# A nanobody against a PBCV-specific basic adaptor domain-containing protein

The surface this nanobody covers is a patch of β-strands bearing aromatic and aliphatic side chains, bordered by loops rich in lysine and arginine. It belongs to a PBCV-specific basic adaptor domain-containing protein, of which the sequence below may be one domain. All structures and binding outcomes here are computed predictions, not measurements.

Target: MGQRIGKEKIDREEGYLYFVGKDGYVWAAPMKHKTGGRKKKVGNEKIMKERGYMYYLDKGGYVAKAKMKNA

Starting binder: QVQLVESGGGLVQAGGSLRLSCAASGRTFSINNMGWFRRAPGKEREFVATIVWTVGITFYTDSVKGRFTISRDHAKNTVSLQMNSLRPEDTAVYYCAASNSPTVVYLADEYDYWGQGTRVTVSA

Predicted complex (target, then binder):
Amino acid sequence: MGQRIGKEKIDREEGYLYFVGKDGYVWAAPMKHKTGGRKKKVGNEKIMKERGYMYYLDKGGYVAKAKMKNA
Amino acid sequence: QVQLVESGGGLVQAGGSLRLSCAASGRTFSINNMGWFRRAPGKEREFVATIVWTVGITFYTDSVKGRFTISRDHAKNTVSLQMNSLRPEDTAVYYCAASNSPTVVYLADEYDYWGQGTRVTVSA
């Protein structure tokens, strides 16, 4: 899959989609069915993004990176 | 059960522009992010761009940043890819893809729904 690089564990909350923002922190955005939800920063760890990689929250709740083949 | 239908592909000269569209239908409430992959002849599908459906946050592969813009239309359940400053290496079949994953994903194996693809050819 990818390489885990984050040290902070983020526990997912139902109804939210997780991503690593431009600021390097993990964010959560409400899914369509989530009533009253708002986008929120949920991570305290700042990830320094590198060119050629994409960053995501893995199944264990840690930030991982994946190399783009033609990036 | 989501169906994705792409349109807008074609032949264009290098430096030109094309706009791709993808309409989603069916049980679209489960879509968390929607975007585009492409497959050049002899290569695997590669990630191009995705947009987080509810908040409009976008992600791009490095080779298209500054040239491609992904956008969404809530009312029509569509995403569009505006492709400017096209290069011969952008030649590929472009696939619309959607994910119901609880994280934004960048690998083809992680996307749940796929369109049939639309051909983009960029001539020198």

Numbering runs sequentially along each chain and follows no antibody scheme. In the starting binder, CDR1 residue N32 rests on target L17 and M31, while CDR2 spans target L17, F19 and A29 through K32. CDR3 pairs with the backbone of target Y18 and reaches M54 and Y56. Framework residues E44 and E46 meet target K69 and N70.

Each candidate carries mutations in the binder and is compared with the parent sequence, the best design up to that point.

## P102W+V104Y

After P102W+V104Y, how well does this binder bind?

Prediction: Probably far less well than before. In the parent sequence, both CDR3 residues form backbone hydrogen bonds with target Y18, while P102 touches target R12 and V104 lies against L17 and F19. The candidate has no reliably modelled pose. Larger rings may disrupt this close pairing, though neither mutation is tested alone.

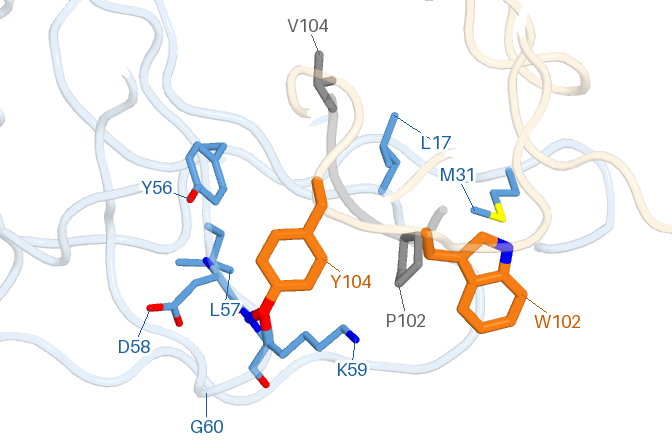
P102W+V104Y near target L17, M31 and Y56, with old side chains gray, new ones orange and target residues blue. Dashes in these pictures mark polar contacts in a single prediction; a bond that most other predictions lack is treated as absent in the text.

## Y106F

Assume Y106F is introduced. Is binding predicted to drop?

Prediction: No, it is predicted to rise sharply. In CDR3, Y106 lies against target M54 and Y56 and hydrogen-bonds to the backbone of Y55. Phenylalanine gives up that bond but keeps the packing, and binder T28 gains a backbone hydrogen bond to target K32. This largely nonpolar spot may not repay the cost of stripping water from a hydroxyl. Y106F is carried forward.

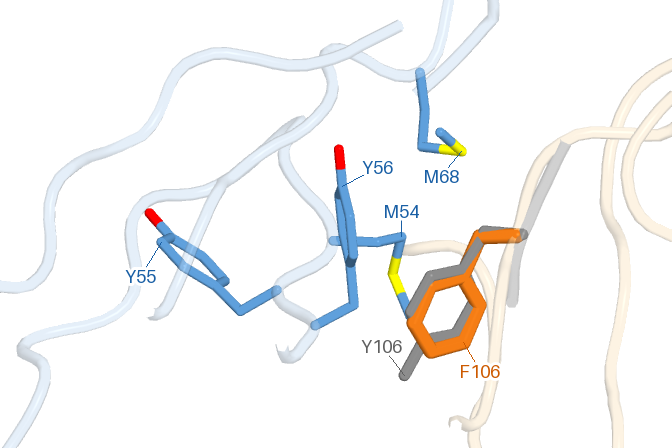
Y106F beside target M54, Y55, Y56 and M68.

## F29S+N32L

Is binding preserved in the F29S+N32L candidate?

Prediction: No, it is expected to be greatly reduced. In the parent's CDR1, F29 only grazes target K32, whereas N32 sits against L17 and M31. The candidate cannot be placed with confidence. N32's closer involvement makes its replacement the likelier cause, but the two effects are not separated.

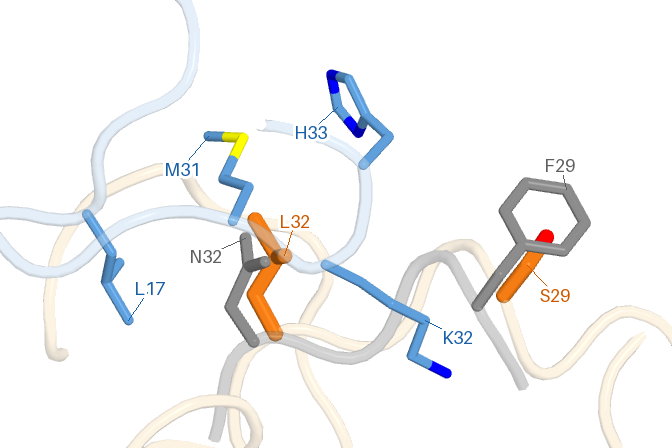
F29S+N32L with target L17, M31, K32 and H33.

## N32L+V52I

How well does the binder bind after N32L+V52I?

Prediction: Probably much less well. Binder N32 and CDR2 residue V52 both contact target L17, and no dependable pose emerges once they change. Leucine and isoleucine suit a hydrophobic partner chemically, so the difficulty may lie in shape or crowding.

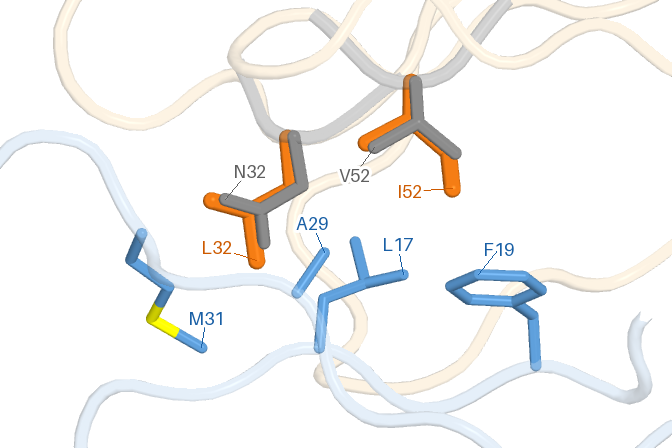
N32L+V52I around target L17, F19, A29 and M31.

## N32Q

Suppose N32Q is made. Is binding predicted to fall?

Prediction: Yes, it is predicted to fall steeply. Glutamine keeps the contacts with target L17 and M31 and adds a hydrogen bond to the backbone of K32, while binder E46 loses its packing against target N70. These changes hardly explain so large a loss, though the longer side chain might shift how the binder sits.

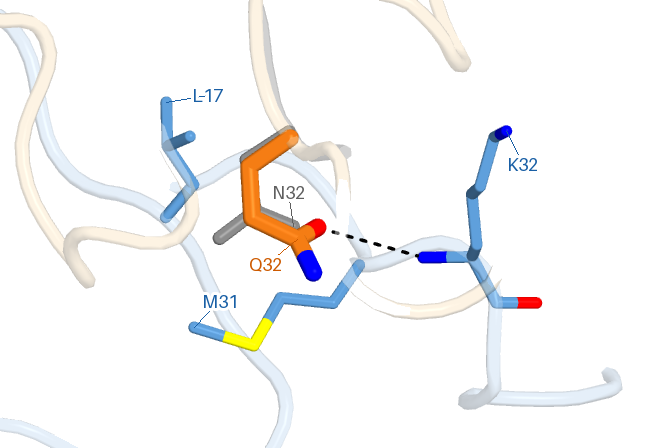
N32Q with target L17, M31 and K32.

## S101F

Does the S101F candidate preserve binding?

Prediction: No, modelled binding is much weaker. CDR3 residue S101 just brushes target L17, and with phenylalanine there the pose becomes uncertain. A lightly contacting residue need not have free space around it, and this one may lack room for a ring.

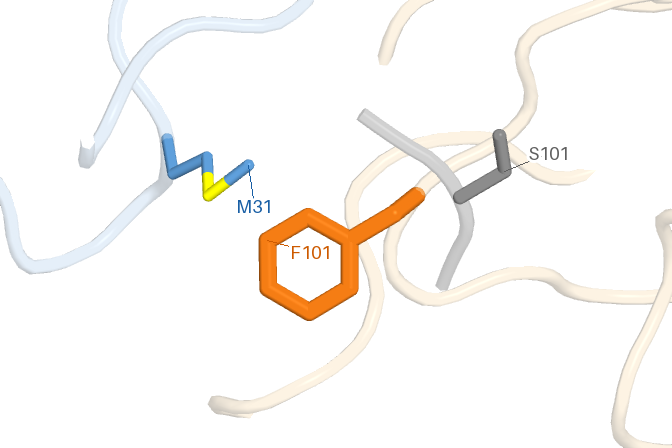
S101F near target M31.

## N100S+E110Q

After N100S+E110Q, how well does this binder bind?

Prediction: Probably better than before. Neither CDR3 residue contacts the target consistently in the parent sequence. Afterward, S100 still does not, Q110 skims target Y56, and binder T28 loses its hydrogen bond to target K32. The contacts do not explain the gain, and neither mutation can be credited alone. Both are carried forward alongside Y106F.

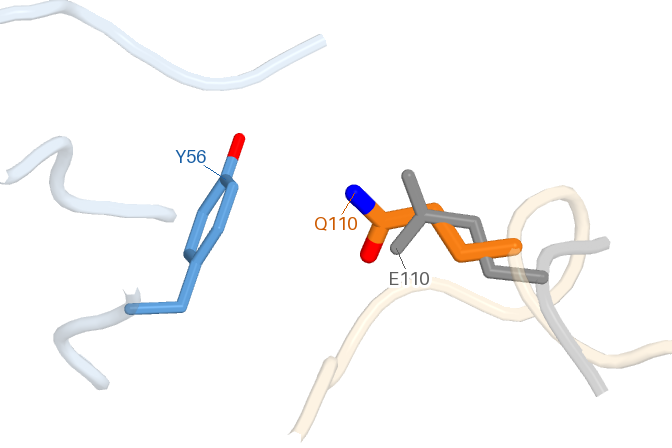
E110Q beside target Y56.

## N32I+T54N

Assume N32I+T54N is introduced. Is binding expected to drop?

Prediction: Yes, a large drop is expected. Binder N32 contacts target L17 and M31, while T54 in CDR2 nestles against P30, M31 and K32 and hydrogen-bonds to the P30 backbone. The candidate has no trustworthy pose. Either mutation, or both, could spoil the fit around target M31.

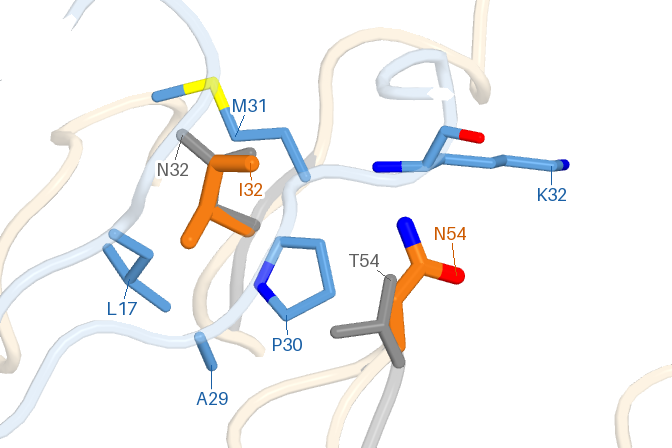
N32I+T54N laid onto the earlier design's pose, with target L17, P30, M31 and K32.

## V52W

Is binding preserved with V52W?

Prediction: No, it is predicted to be far weaker. Valine presents a compact hydrophobic surface to target L17, whereas tryptophan leaves the binder without a convincing placement. The indole is probably too large for the space.

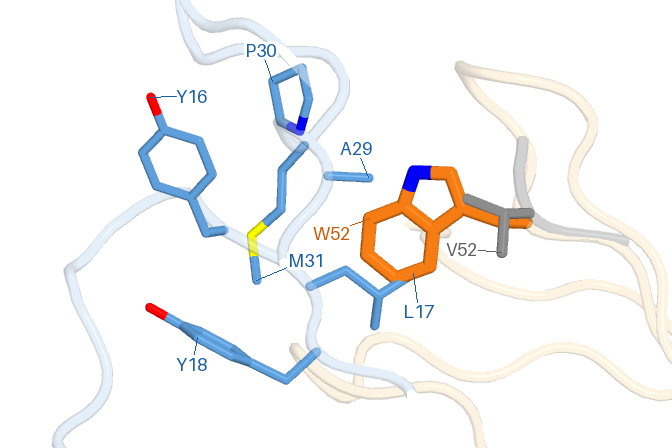
V52W laid onto the earlier design's pose, near target L17, Y18, A29 and M31.

## V52Y

With V52Y in place, how well does the binder bind?

Prediction: Probably far less well. The parent's contact between V52 and target L17 again gives way to an uncertain pose. Tyrosine and tryptophan differ in polarity but are both much larger than valine, which suggests that bulk is the shared problem.

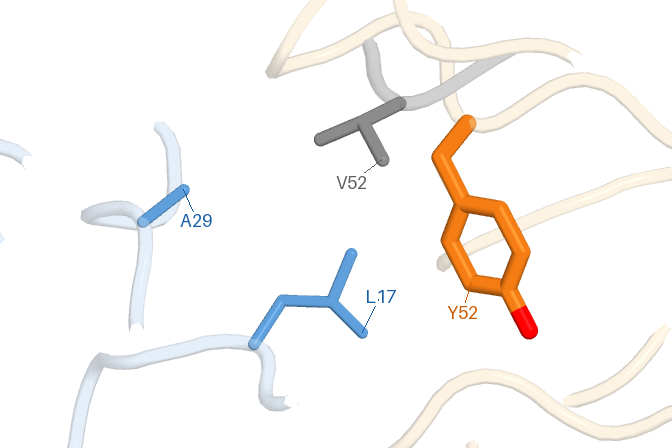
V52Y with target L17 and A29.

## W53Y

If W53Y is introduced, is binding predicted to decline?

Prediction: Yes, the predicted decline is large. In the parent's CDR2, W53 makes only glancing contact with target K32. Tyrosine both lies against that lysine and hydrogen-bonds to it, so the contacts leave the loss unexplained. As with N32Q, an added hydrogen bond does not ensure improvement.

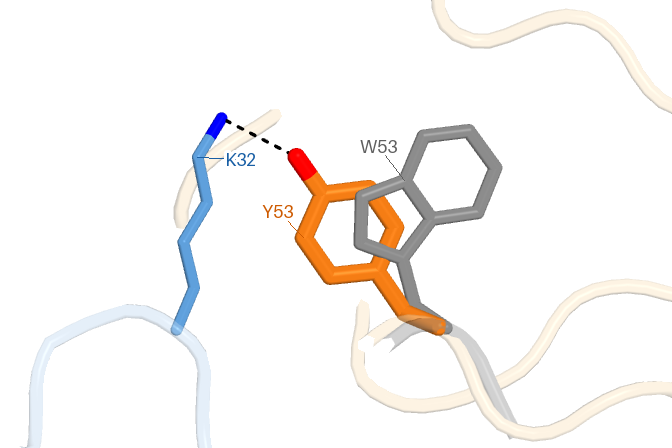
W53Y beside target K32.

## N32T

Is binding maintained in the N32T candidate?

Prediction: No, computed binding is greatly reduced. Threonine touches target L17 and M31 just as asparagine does, so no lost partner accounts for the result. Since glutamine also fares poorly, the position may need asparagine's particular combination of length and amide geometry.

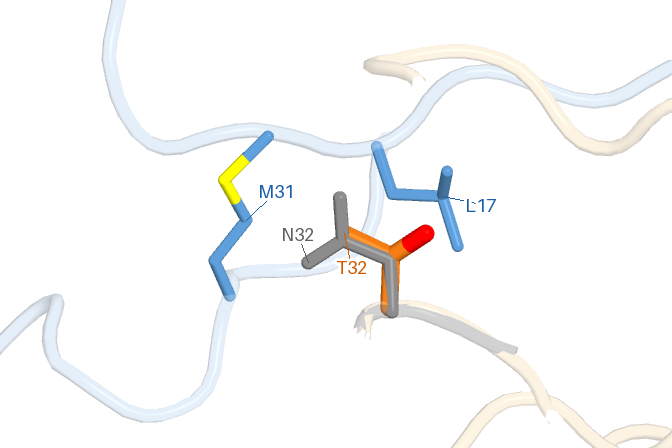
N32T with target L17 and M31.

## V52N+F59D

After V52N+F59D, how well does this binder bind?

Prediction: Probably much less well than before. In the parent's CDR2, V52 meets target L17 and F59 covers F19 and M54. No reliable pose remains after the mutations. Burying an amide and a carboxylate against these nonpolar residues is likely to be costly, though each one's share is unknown.

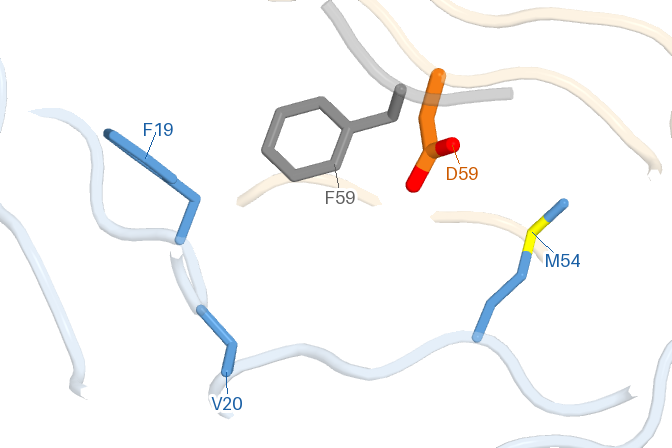
F59D near target F19, V20 and M54.

## F29L+L107V

Suppose F29L+L107V is made. Is binding predicted to drop?

Prediction: No, it is predicted to rise. Binder F29 leans on target H33 in the parent sequence, whereas L29 leans on K32, and binder T28 regains its backbone hydrogen bond to that lysine. In CDR3, L107 touches target M1 and A66, but V107 has no lasting contact. A better-seated CDR1 may outweigh that loss, although neither mutation is isolated. Both join the parent sequence.

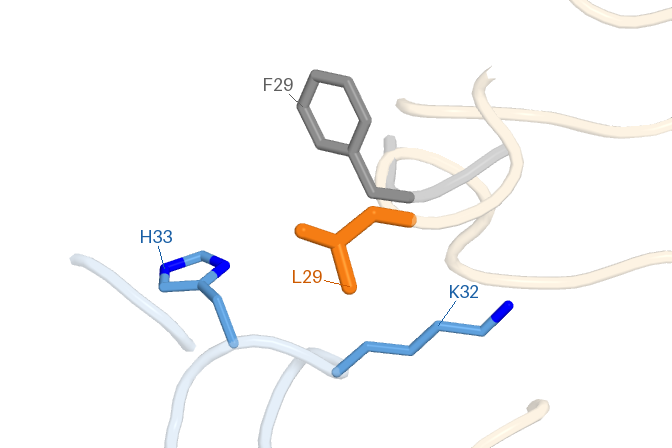
F29L beside target K32 and H33.

## F59K+F106N

Is binding preserved in the F59K+F106N candidate?

Prediction: No, it is expected to weaken greatly. Binder F59 contacts target F19 and M54, and binder F106 contacts M54 and Y56. With both rings replaced, the complex cannot be modelled confidently. Charged or polar side chains are presumably poor cover for this hydrophobic patch.

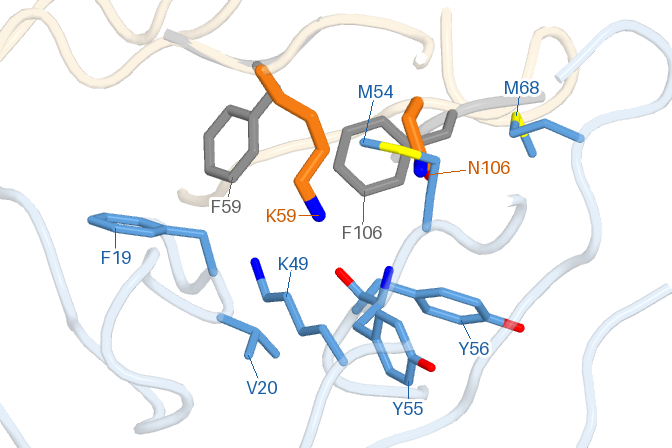
F59K+F106N laid onto the earlier design's pose, with target F19, M54 and Y56.

## L29F+N32I

How well does the binder bind after L29F+N32I?

Prediction: Probably far less well. The parent's L29 rests on target K32 and its N32 on L17 and M31, but the candidate has no settled pose. Earlier parents accommodate F29, and every candidate that replaces N32 fares badly, so N32I is the stronger suspect, though it is never tested alone.

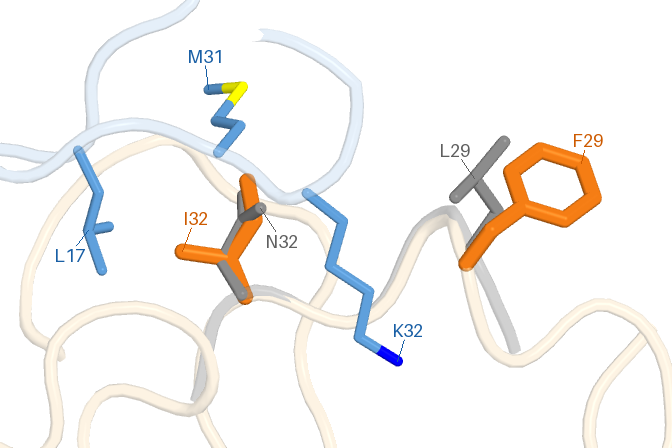
L29F+N32I laid onto the earlier design's pose, with target L17, M31 and K32.

## The resulting design

The best design overall carries F29L+N100S+Y106F+L107V+E110Q. Its interface is modelled with confidence, and it is predicted to bind far better than the starting binder.

Final binder: QVQLVESGGGLVQAGGSLRLSCAASGRTLSINNMGWFRRAPGKEREFVATIVWTVGITFYTDSVKGRFTISRDHAKNTVSLQMNSLRPEDTAVYYCAASSSPTVVFVADQYDYWGQGTRVTVSA

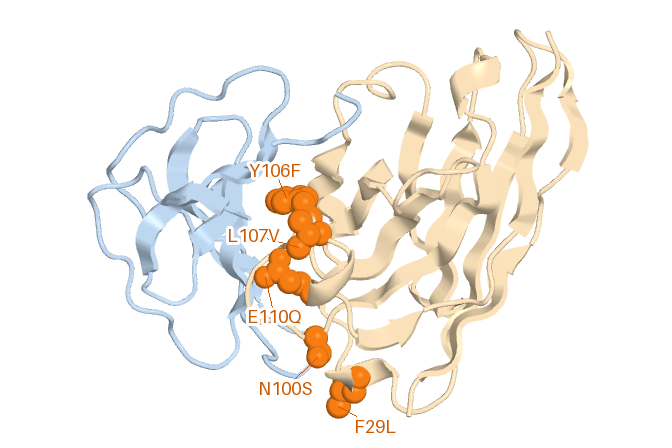
The whole final complex, with the target pale blue, the binder pale orange and side chains that differ from the start as orange spheres.

## What this target wants from a binder

The predictions favor closely fitted hydrophobic cover over the target's strands. Compact valines at binder positions 52 and 104 meet target L17, while phenylalanines at 59 and 106 cover target F19, M54 and Y56. At 106, phenylalanine is strongly preferred to tyrosine. Binder P102 through V104 hold CDR3 to the backbone of target Y18.

Along target P30 through K32, the predictions favor keeping binder N32 and W53, and T54 on less direct evidence. The best design also retains the framework's polar links, from E44, E46 and D62 to target K69, N70 and G52 respectively, although no candidate tests them. F29L+L107V and N100S+E110Q are supported only as pairs.

The predictions argue against bulky aromatics at binder positions 52 and 101 and against even conservative replacements for N32. Paired mutations also caution against large rings at 102 and 104 and polar residues over the hydrophobic patch. Overall, they appear to favor a good fit over an extra hydrogen bond.